# Mutating a helical minibinder against a Fido domain-containing protein

The target is a Fido domain-containing protein from Actinomycetes.

Target sequence: MLAGNTPVLVHNTGPACGLGGFKAGVTPDEITGINRGFGGETLLSGSPENTMINASRYNSFWDKSAVVIRDIAGSHMFNNGNKRTAQAVVEQLMERNGVTSGPTSQDLRSVIDRVGKGQLHSIDDISSALRGY

Starting binder: MNERVKKVLRKKLKTAEKEGEEGIHAFGNIATMLFPIVSGNGFDEIAEKVAKFDELADELFDNKDKDPEKVKELKEELKKIGEELIEFVEKQ

A model of the two together, with the target as the first chain:
Amino acid sequence: MLAGNTPVLVHNTGPACGLGGFKAGVTPDEITGINRGFGGETLLSGSPENTMINASRYNSFWDKSAVVIRDIAGSHMFNNGNKRTAQAVVEQLMERNGVTSGPTSQDLRSVIDRVGKGQLHSIDDISSALRGY
Amino acid sequence: MNERVKKVLRKKLKTAEKEGEEGIHAFGNIATMLFPIVSGNGFDEIAEKVAKFDELADELFDNKDKDPEKVKELKEELKKIGEELIEFVEKQ
């Protein structure tokens, strides 16, 4: 997904500023709304708020994104739509943070599928896969 | 196994028979409920079957507005596999 040339939220006082340690994050309400669009209704494990806290403990964009993928798709955060939610959130983060050199949507989905199946577990392994390794 | 979980799984499989997006989403709900039940419990063959079920549920969602014959085929396959998986869980 690319919403055209939507301005990336610069680091400022907006609600997504600094969330998860991203320069321009995605809010918990946005994550929940995205998940509603994929048929989710309830949380089963963890929360978007906790994922942002967890991501803030890592430095690199890809490590932080790996936390997002692990917590949503790997841990099955919602009762439905977890893989699609994780993909949409990471794609939004890439757009908002100006990341132009990363996985295609197809490659991102492939990594997320592996995480959802339990074939990738650690932040290092997920982060490496996102970078093409 | 919690009897409430078994009841919810059966209700969701019945919901999957409904037309439209409610029925389609029900398969994703079932897959999400099954993963923690079968993971780490020594049920490797069943866990692989849950992963296959989840892949088919994703494929169903991807085709929901595109290919009505594919949707019909996927729903039939998902219902069959879903019944097998829920029967397994009910016996645990």

All structures and effects on binding described here are computed, and none has been tested by experiment.

## Along binder helices 2 and 3

The first step is T32S/D54E/F61I, with one mutation on binder helix 2 and two on helix 3. The starting design, our reference until something improves on it, has no reliable placement on the target, so none of its residues can be assigned a contact. The triple mutant is predicted to bind worse. Its placement is also uncertain, and the three effects cannot be separated.

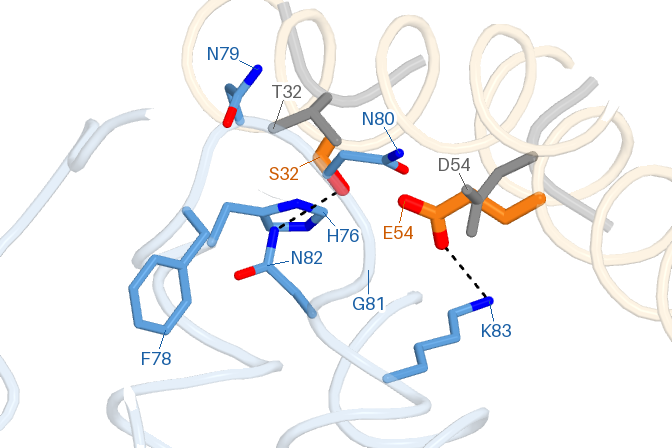
T32S/D54E near target H76, N79 and K83, with old side chains in gray, new ones in orange and target residues in blue. Only one of the repeated predictions is pictured each time, with dashes for its possible hydrogen bonds; the text counts only contacts that most of the models share.

Next, D54F replaces a short acidic side chain on helix 3 with an aromatic ring. This is expected to hurt. The binder still finds no definite position, so contacts cannot tell us whether the lost charge or the added bulk is responsible.

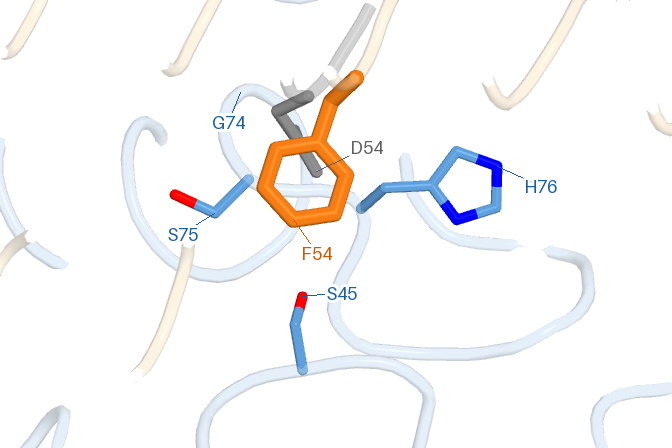
D54F with target S45, S75 and H76, the old binder superposed on the new pose.

One turn along the same helix, D58Y also trades an aspartate for a ring, this time with a hydroxyl at its tip. The change is computed to be unfavorable. Tyrosine can both pack and hydrogen bond, but no dependable partner for it emerges, and D58 stays.

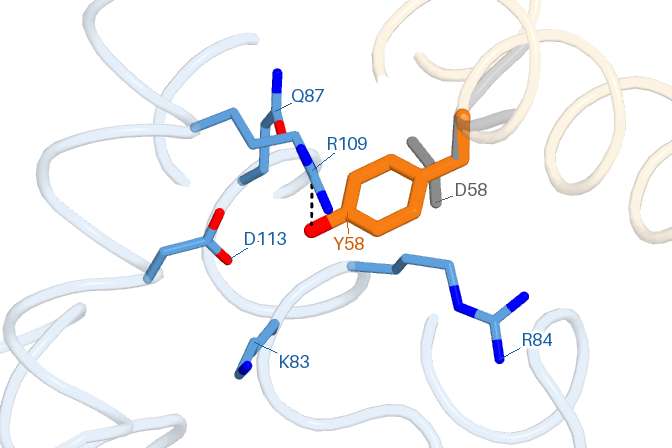
D58Y with target R84, R109 and D113, the old binder superposed on the new pose.

H25I/E55Q/D62A puts a branched hydrocarbon on helix 2 and removes two negative charges from helix 3. Together these mutations are predicted to impair binding. Making the surface less polar in this way does not settle the complex, and the loss cannot be pinned on any one position.

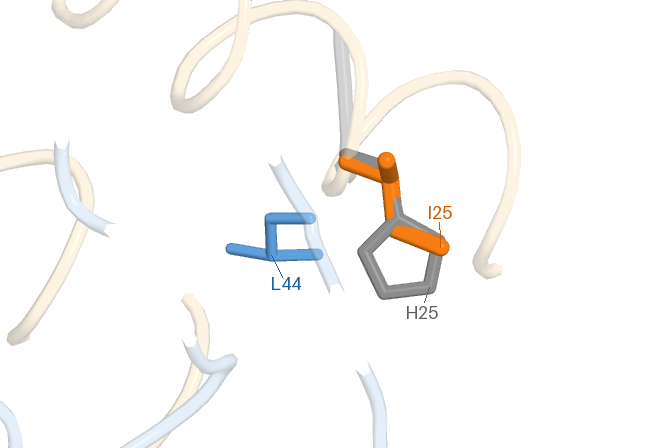
H25I with target L44, the old binder overlaid on the new pose.

F61L keeps a hydrophobic residue late in helix 3 but exchanges the flat ring for a smaller, branched side chain. The leucine variant is predicted to bind worse. Since the mutation comes alone, it suggests that the size or shape of phenylalanine is useful here, although there is no trustworthy interface to show why.

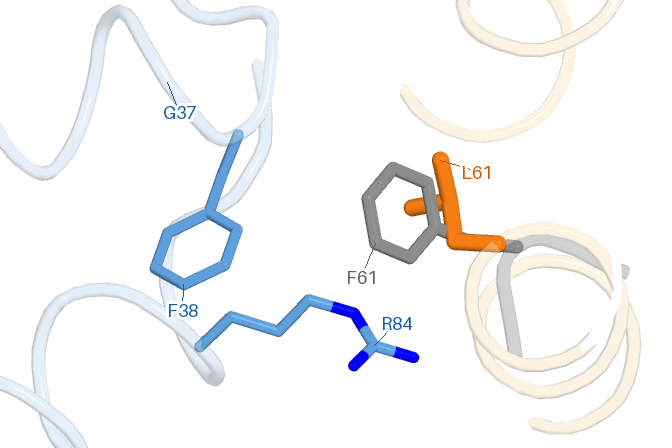
F61L beside target G37, F38 and R84.

In T32F/F61W/D62A, helix 2 gains a ring, the ring at position 61 grows, and the neighboring acid is trimmed to alanine. The combination is expected to hurt. The extra aromatic surface leaves the docking unresolved, and with two other mutations present we cannot judge tryptophan on its own.

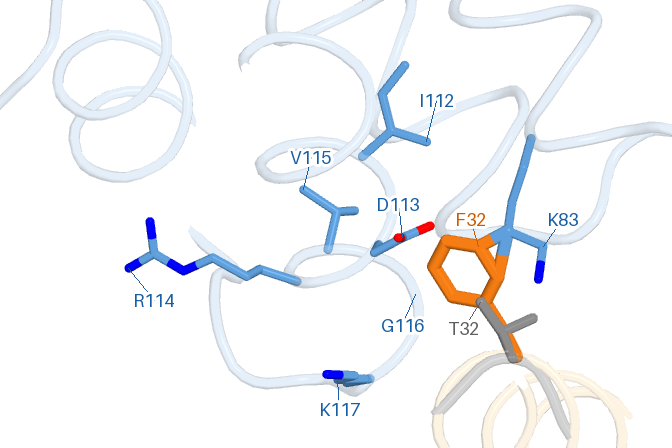
T32F with target K83, D113 and K117, the old binder overlaid on the new pose.

A51R/D58T/F61Y runs along one side of helix 3, adding a positive charge, removing a negative one and giving the phenyl ring a hydroxyl. This set is predicted to be damaging. Its orientation on the target is uncertain, so the loss has no clear structural explanation.

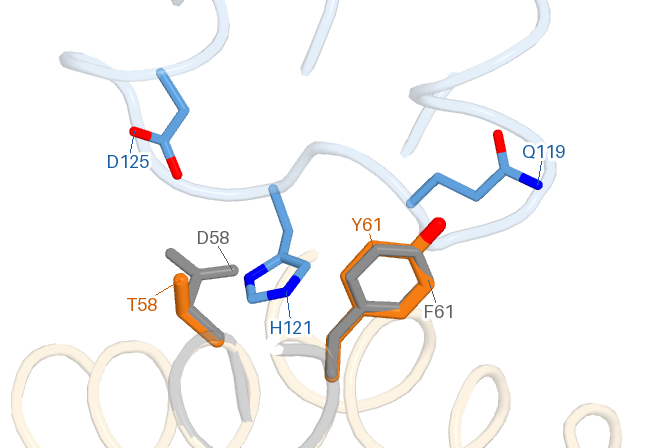
D58T/F61Y with target Q119, H121 and D125, the old binder aligned to the new pose.

D58G removes a helix 3 side chain altogether. It is computed to be unfavorable, again without a well-defined complex. Glycine can destabilize a helix, but tyrosine also lost ground here, so the simpler inference is that the aspartate itself contributes something.

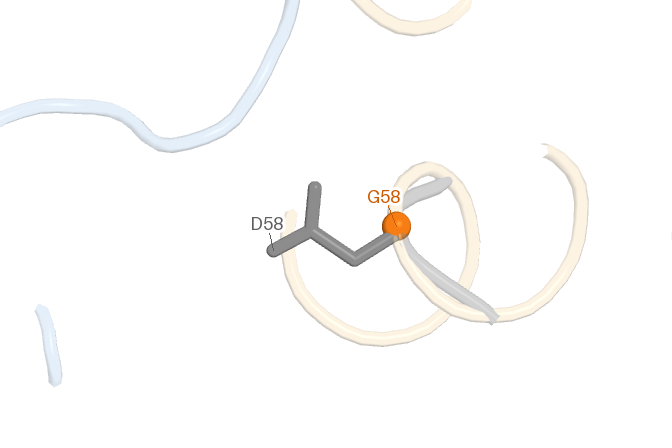
D58G, with the old binder aligned to the new pose and no target residue near enough to draw.

On helix 2, G28Q adds a fairly long polar side chain where there was none. The mutation is predicted to impair binding. There may be little room at this position, though without reliable contacts that is only a guess.

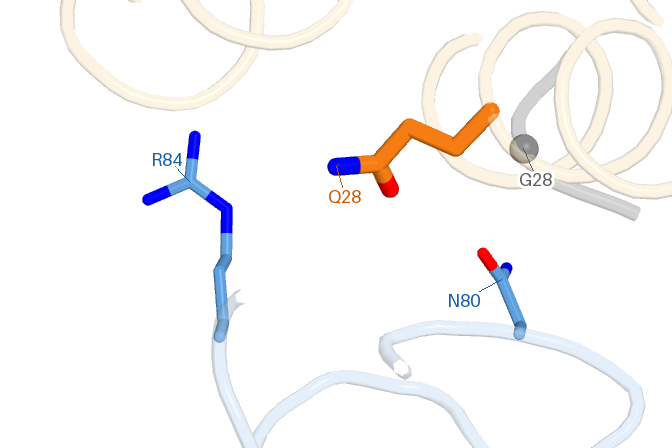
G28Q near target N80 and R84.

T32S now comes alone, keeping the hydroxyl on helix 2 and dropping a methyl group. It is predicted to be tolerated, with binding about unchanged. The serine does have an identifiable contact, resting against target N79, and the methyl seems to matter little in this background. With no clear gain, the starting design remains the reference.

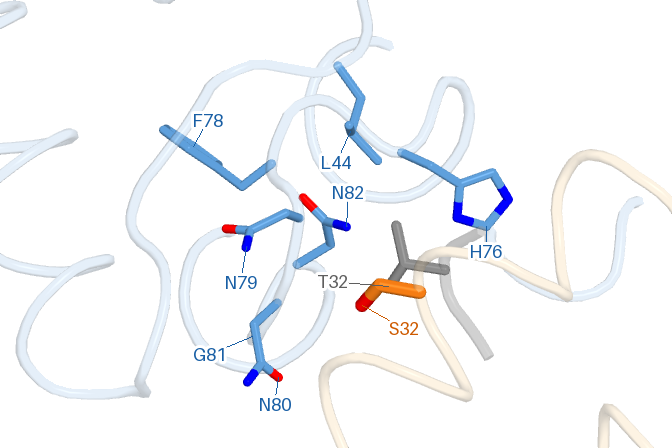
T32S among target H76, F78, N79 and N80.

F35P/E55D/D62P places a proline in each of helices 2 and 3 and shortens the acid at position 55. This variant is predicted to bind worse, and it has no settled position on the target. Proline lacks the amide hydrogen needed for helical hydrogen bonding, so backbone distortion is a plausible cause, but the side chains given up could matter too.

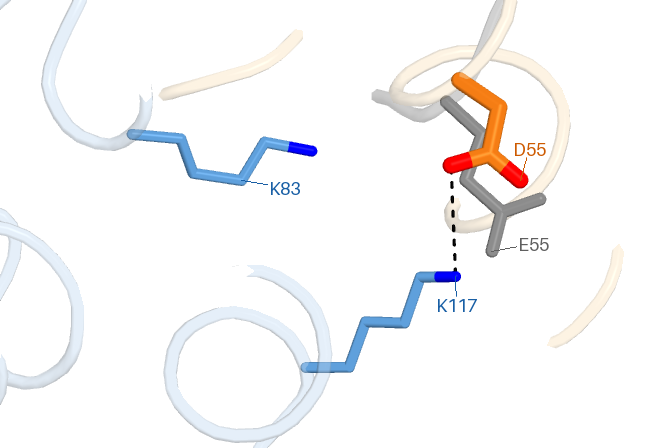
E55D near target K83 and K117.

G28Y/F35Q/D54Q adds a ring at one point on helix 2, removes another two turns later, and neutralizes an acid on helix 3. The net effect is computed to be unfavorable. The docking stays ambiguous and offers no explanation, and the reference is still the starting sequence.

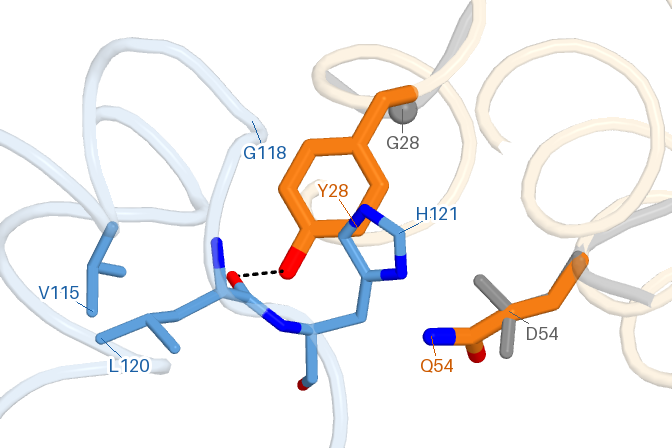
G28Y/D54Q with target V115, L120 and H121, the old binder superposed on the new pose.

H25N/P36V/D54E swaps a histidine for a small amide, replaces the proline within helix 2, and lengthens the helix 3 acid by one methylene. As before, the old residues have no assignable partners. This design is predicted to bind far better, and it becomes the reference with all three mutations.

Binder N25 makes a backbone hydrogen bond with target N80, while V36 only grazes target L44. Binder E54 hydrogen bonds to target H76 and lies against both that histidine and target K83. The longer acid may reach where aspartate could not, and losing the proline may let helix 2 take a more regular shape. No single mutation can claim the gain, however, and D54E was also part of the unsuccessful first step.

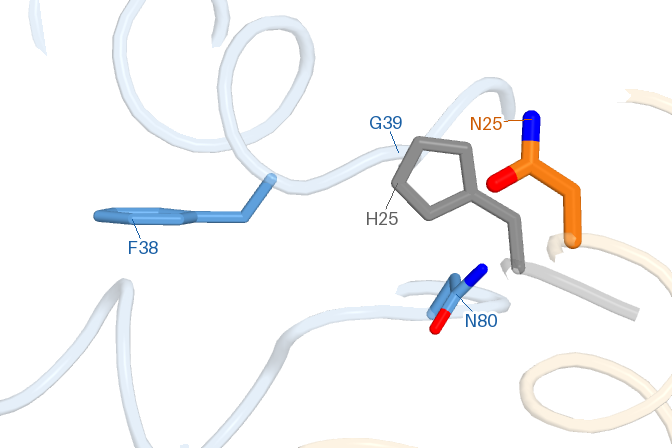
H25N near target F38, G39 and N80.

## Binder positions 36 and 51

V36W puts a large indole in place of the valine that just brushes target L44. The mutation is expected to help, and it is carried into the reference. The tryptophan lies against target S45 and H76, which belong to two different loops. It probably spans a gap that valine is too short to fill, adding packing around a histidine that binder E54 already engages.

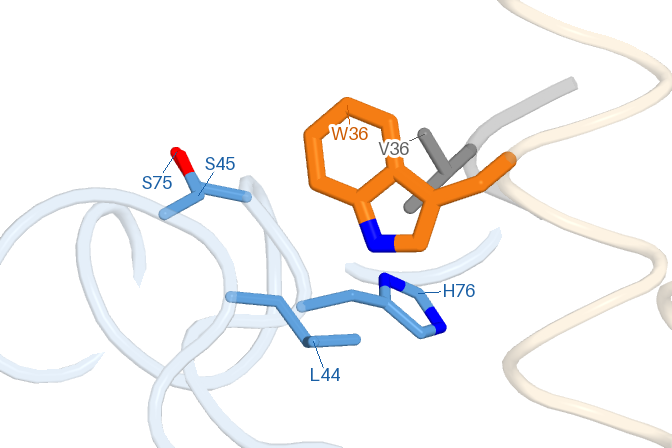
V36W with target L44, S45, S75 and H76.

On helix 3, A51G removes a methyl group from a residue in marginal contact with target K117. This is predicted to be advantageous, and G51 joins the reference. The glycine lightly touches target K83 as well as K117, and two turns away binder D58 now packs against target R84. Glycine usually costs a helix some stability, so I would infer that it pays for itself here by letting helix 3 sit closer to the target.

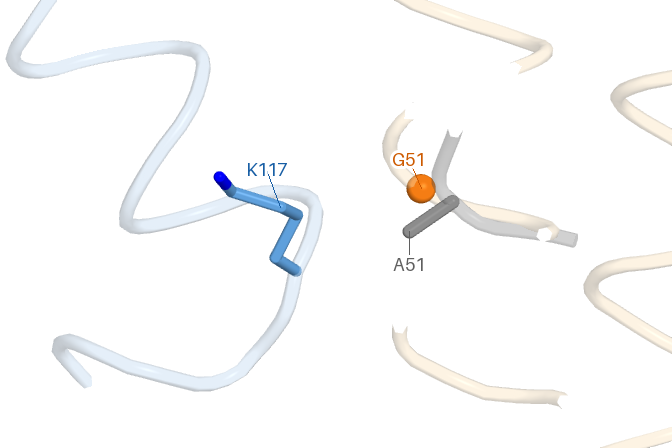
A51G beside target K117.

W36S exchanges the indole resting on target S45 and H76 for a small polar side chain. The variant is predicted to bind far worse. Serine keeps no consistent contact with the target, and helix 3 is affected too: binder D62 switches its salt bridge from target R109 to R84, and binder D58 is no longer close to the like-charged target D113. That relief evidently does not make up for the lost packing. With tryptophan favored over both valine and serine, position 36 appears to need reach and a broad surface, and W36 stays.

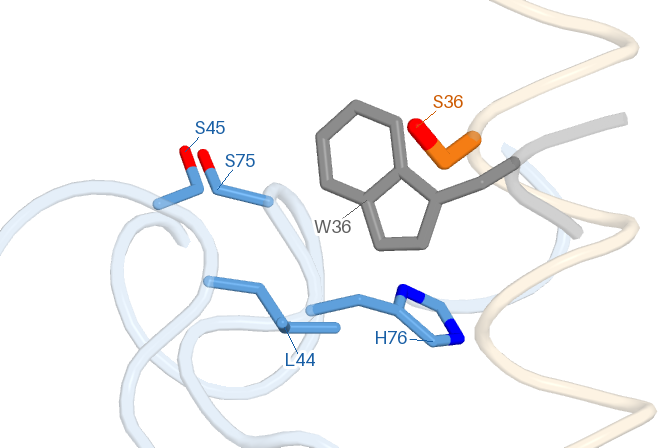
W36S with target L44, S45, S75 and H76.

G51E introduces a long acidic side chain where glycine skims target K83 and K117. It is computed to be strongly unfavorable, so the reference keeps G51. Despite the nearby lysines, the glutamate forms no salt bridge and makes only a glancing contact with target K117. The contacts alone hardly explain so large a loss, but glycine's advantage over both alanine and glutamate suggests that space matters more here than complementary charge.

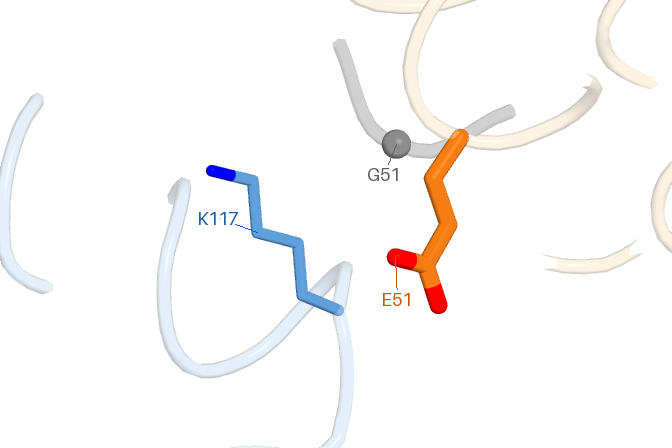
G51E beside target K117.

## The contacts with target N79 and K117

T32F/E55Q/P68K changes three helices. In the reference, binder T32 sits against target H76 and N79 and hydrogen bonds to the backbone of the latter. Binder E55 forms a salt bridge with target K117 while lying against the like-charged target D113, and binder P68, on helix 4, has no persistent contact. The combination is predicted to be severely damaging and is not kept.

The binder can no longer be placed reliably on the target. Phenylalanine cannot make the threonine's hydrogen bond and may be too bulky for the site, which would fit the earlier tolerance of serine. Glutamine would ease repulsion from target D113 but gives up the salt bridge. Either could be responsible, and an effect of P68K on the fold cannot be excluded.

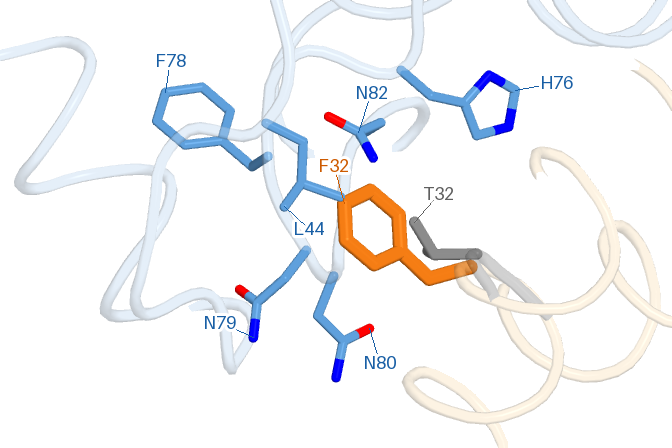
T32F with target H76, F78 and N79, the variant superposed on the earlier design's pose.

## The interface as a whole

The best design is the reference established by A51G, which differs from the start by H25N/P36W/A51G/D54E. It is predicted to bind far better than the starting design, and its interface is modeled with confidence.

Its sequence is: MNERVKKVLRKKLKTAEKEGEEGINAFGNIATMLFWIVSGNGFDEIAEKVGKFEELADELFDNKDKDPEKVKELKEELKKIGEELIEFVEKQ

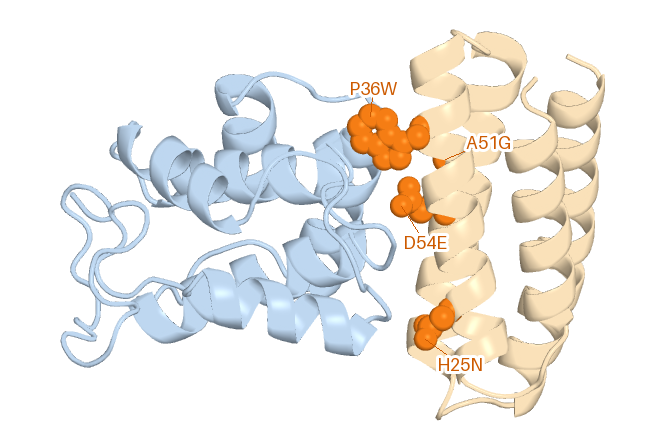
The whole final complex, with the target in pale blue, the binder in pale orange and the side chains that differ from the start as orange spheres.

The predictions favor a binder that lays helix 2 against the target's loops and surrounds target H76. Binder T32, F35 and W36 all pack against that histidine, and E54 reaches it from helix 3 with a hydrogen bond. The clearest preference is for a large aromatic side chain at position 36, which also covers target S45. Beside target N79 and N80, the modeled interface uses small polar residues: binder N29 and T32 hydrogen bond to the backbone of target N79, and binder N25 makes a backbone hydrogen bond with target N80.

On helix 3, the favored design offers a row of acids to the target's basic side chains. Binder E54, E55, D58 and D62 form salt bridges with target K83, K117, R84 and R109, respectively, although binder E55 and D58 must also tolerate target D113 nearby. Glycine is preferred at binder position 51, apparently to allow a close approach. Binder F61 packs against target F38 and R84, and was favored over leucine in the starting background.

The predictions argue against a small side chain at binder position 36, added bulk at 28 or 51, and giving up the acids at 54 and 58. A ring at position 32 and new prolines within the two binding helices also look best avoided, though that evidence comes only from combined mutations.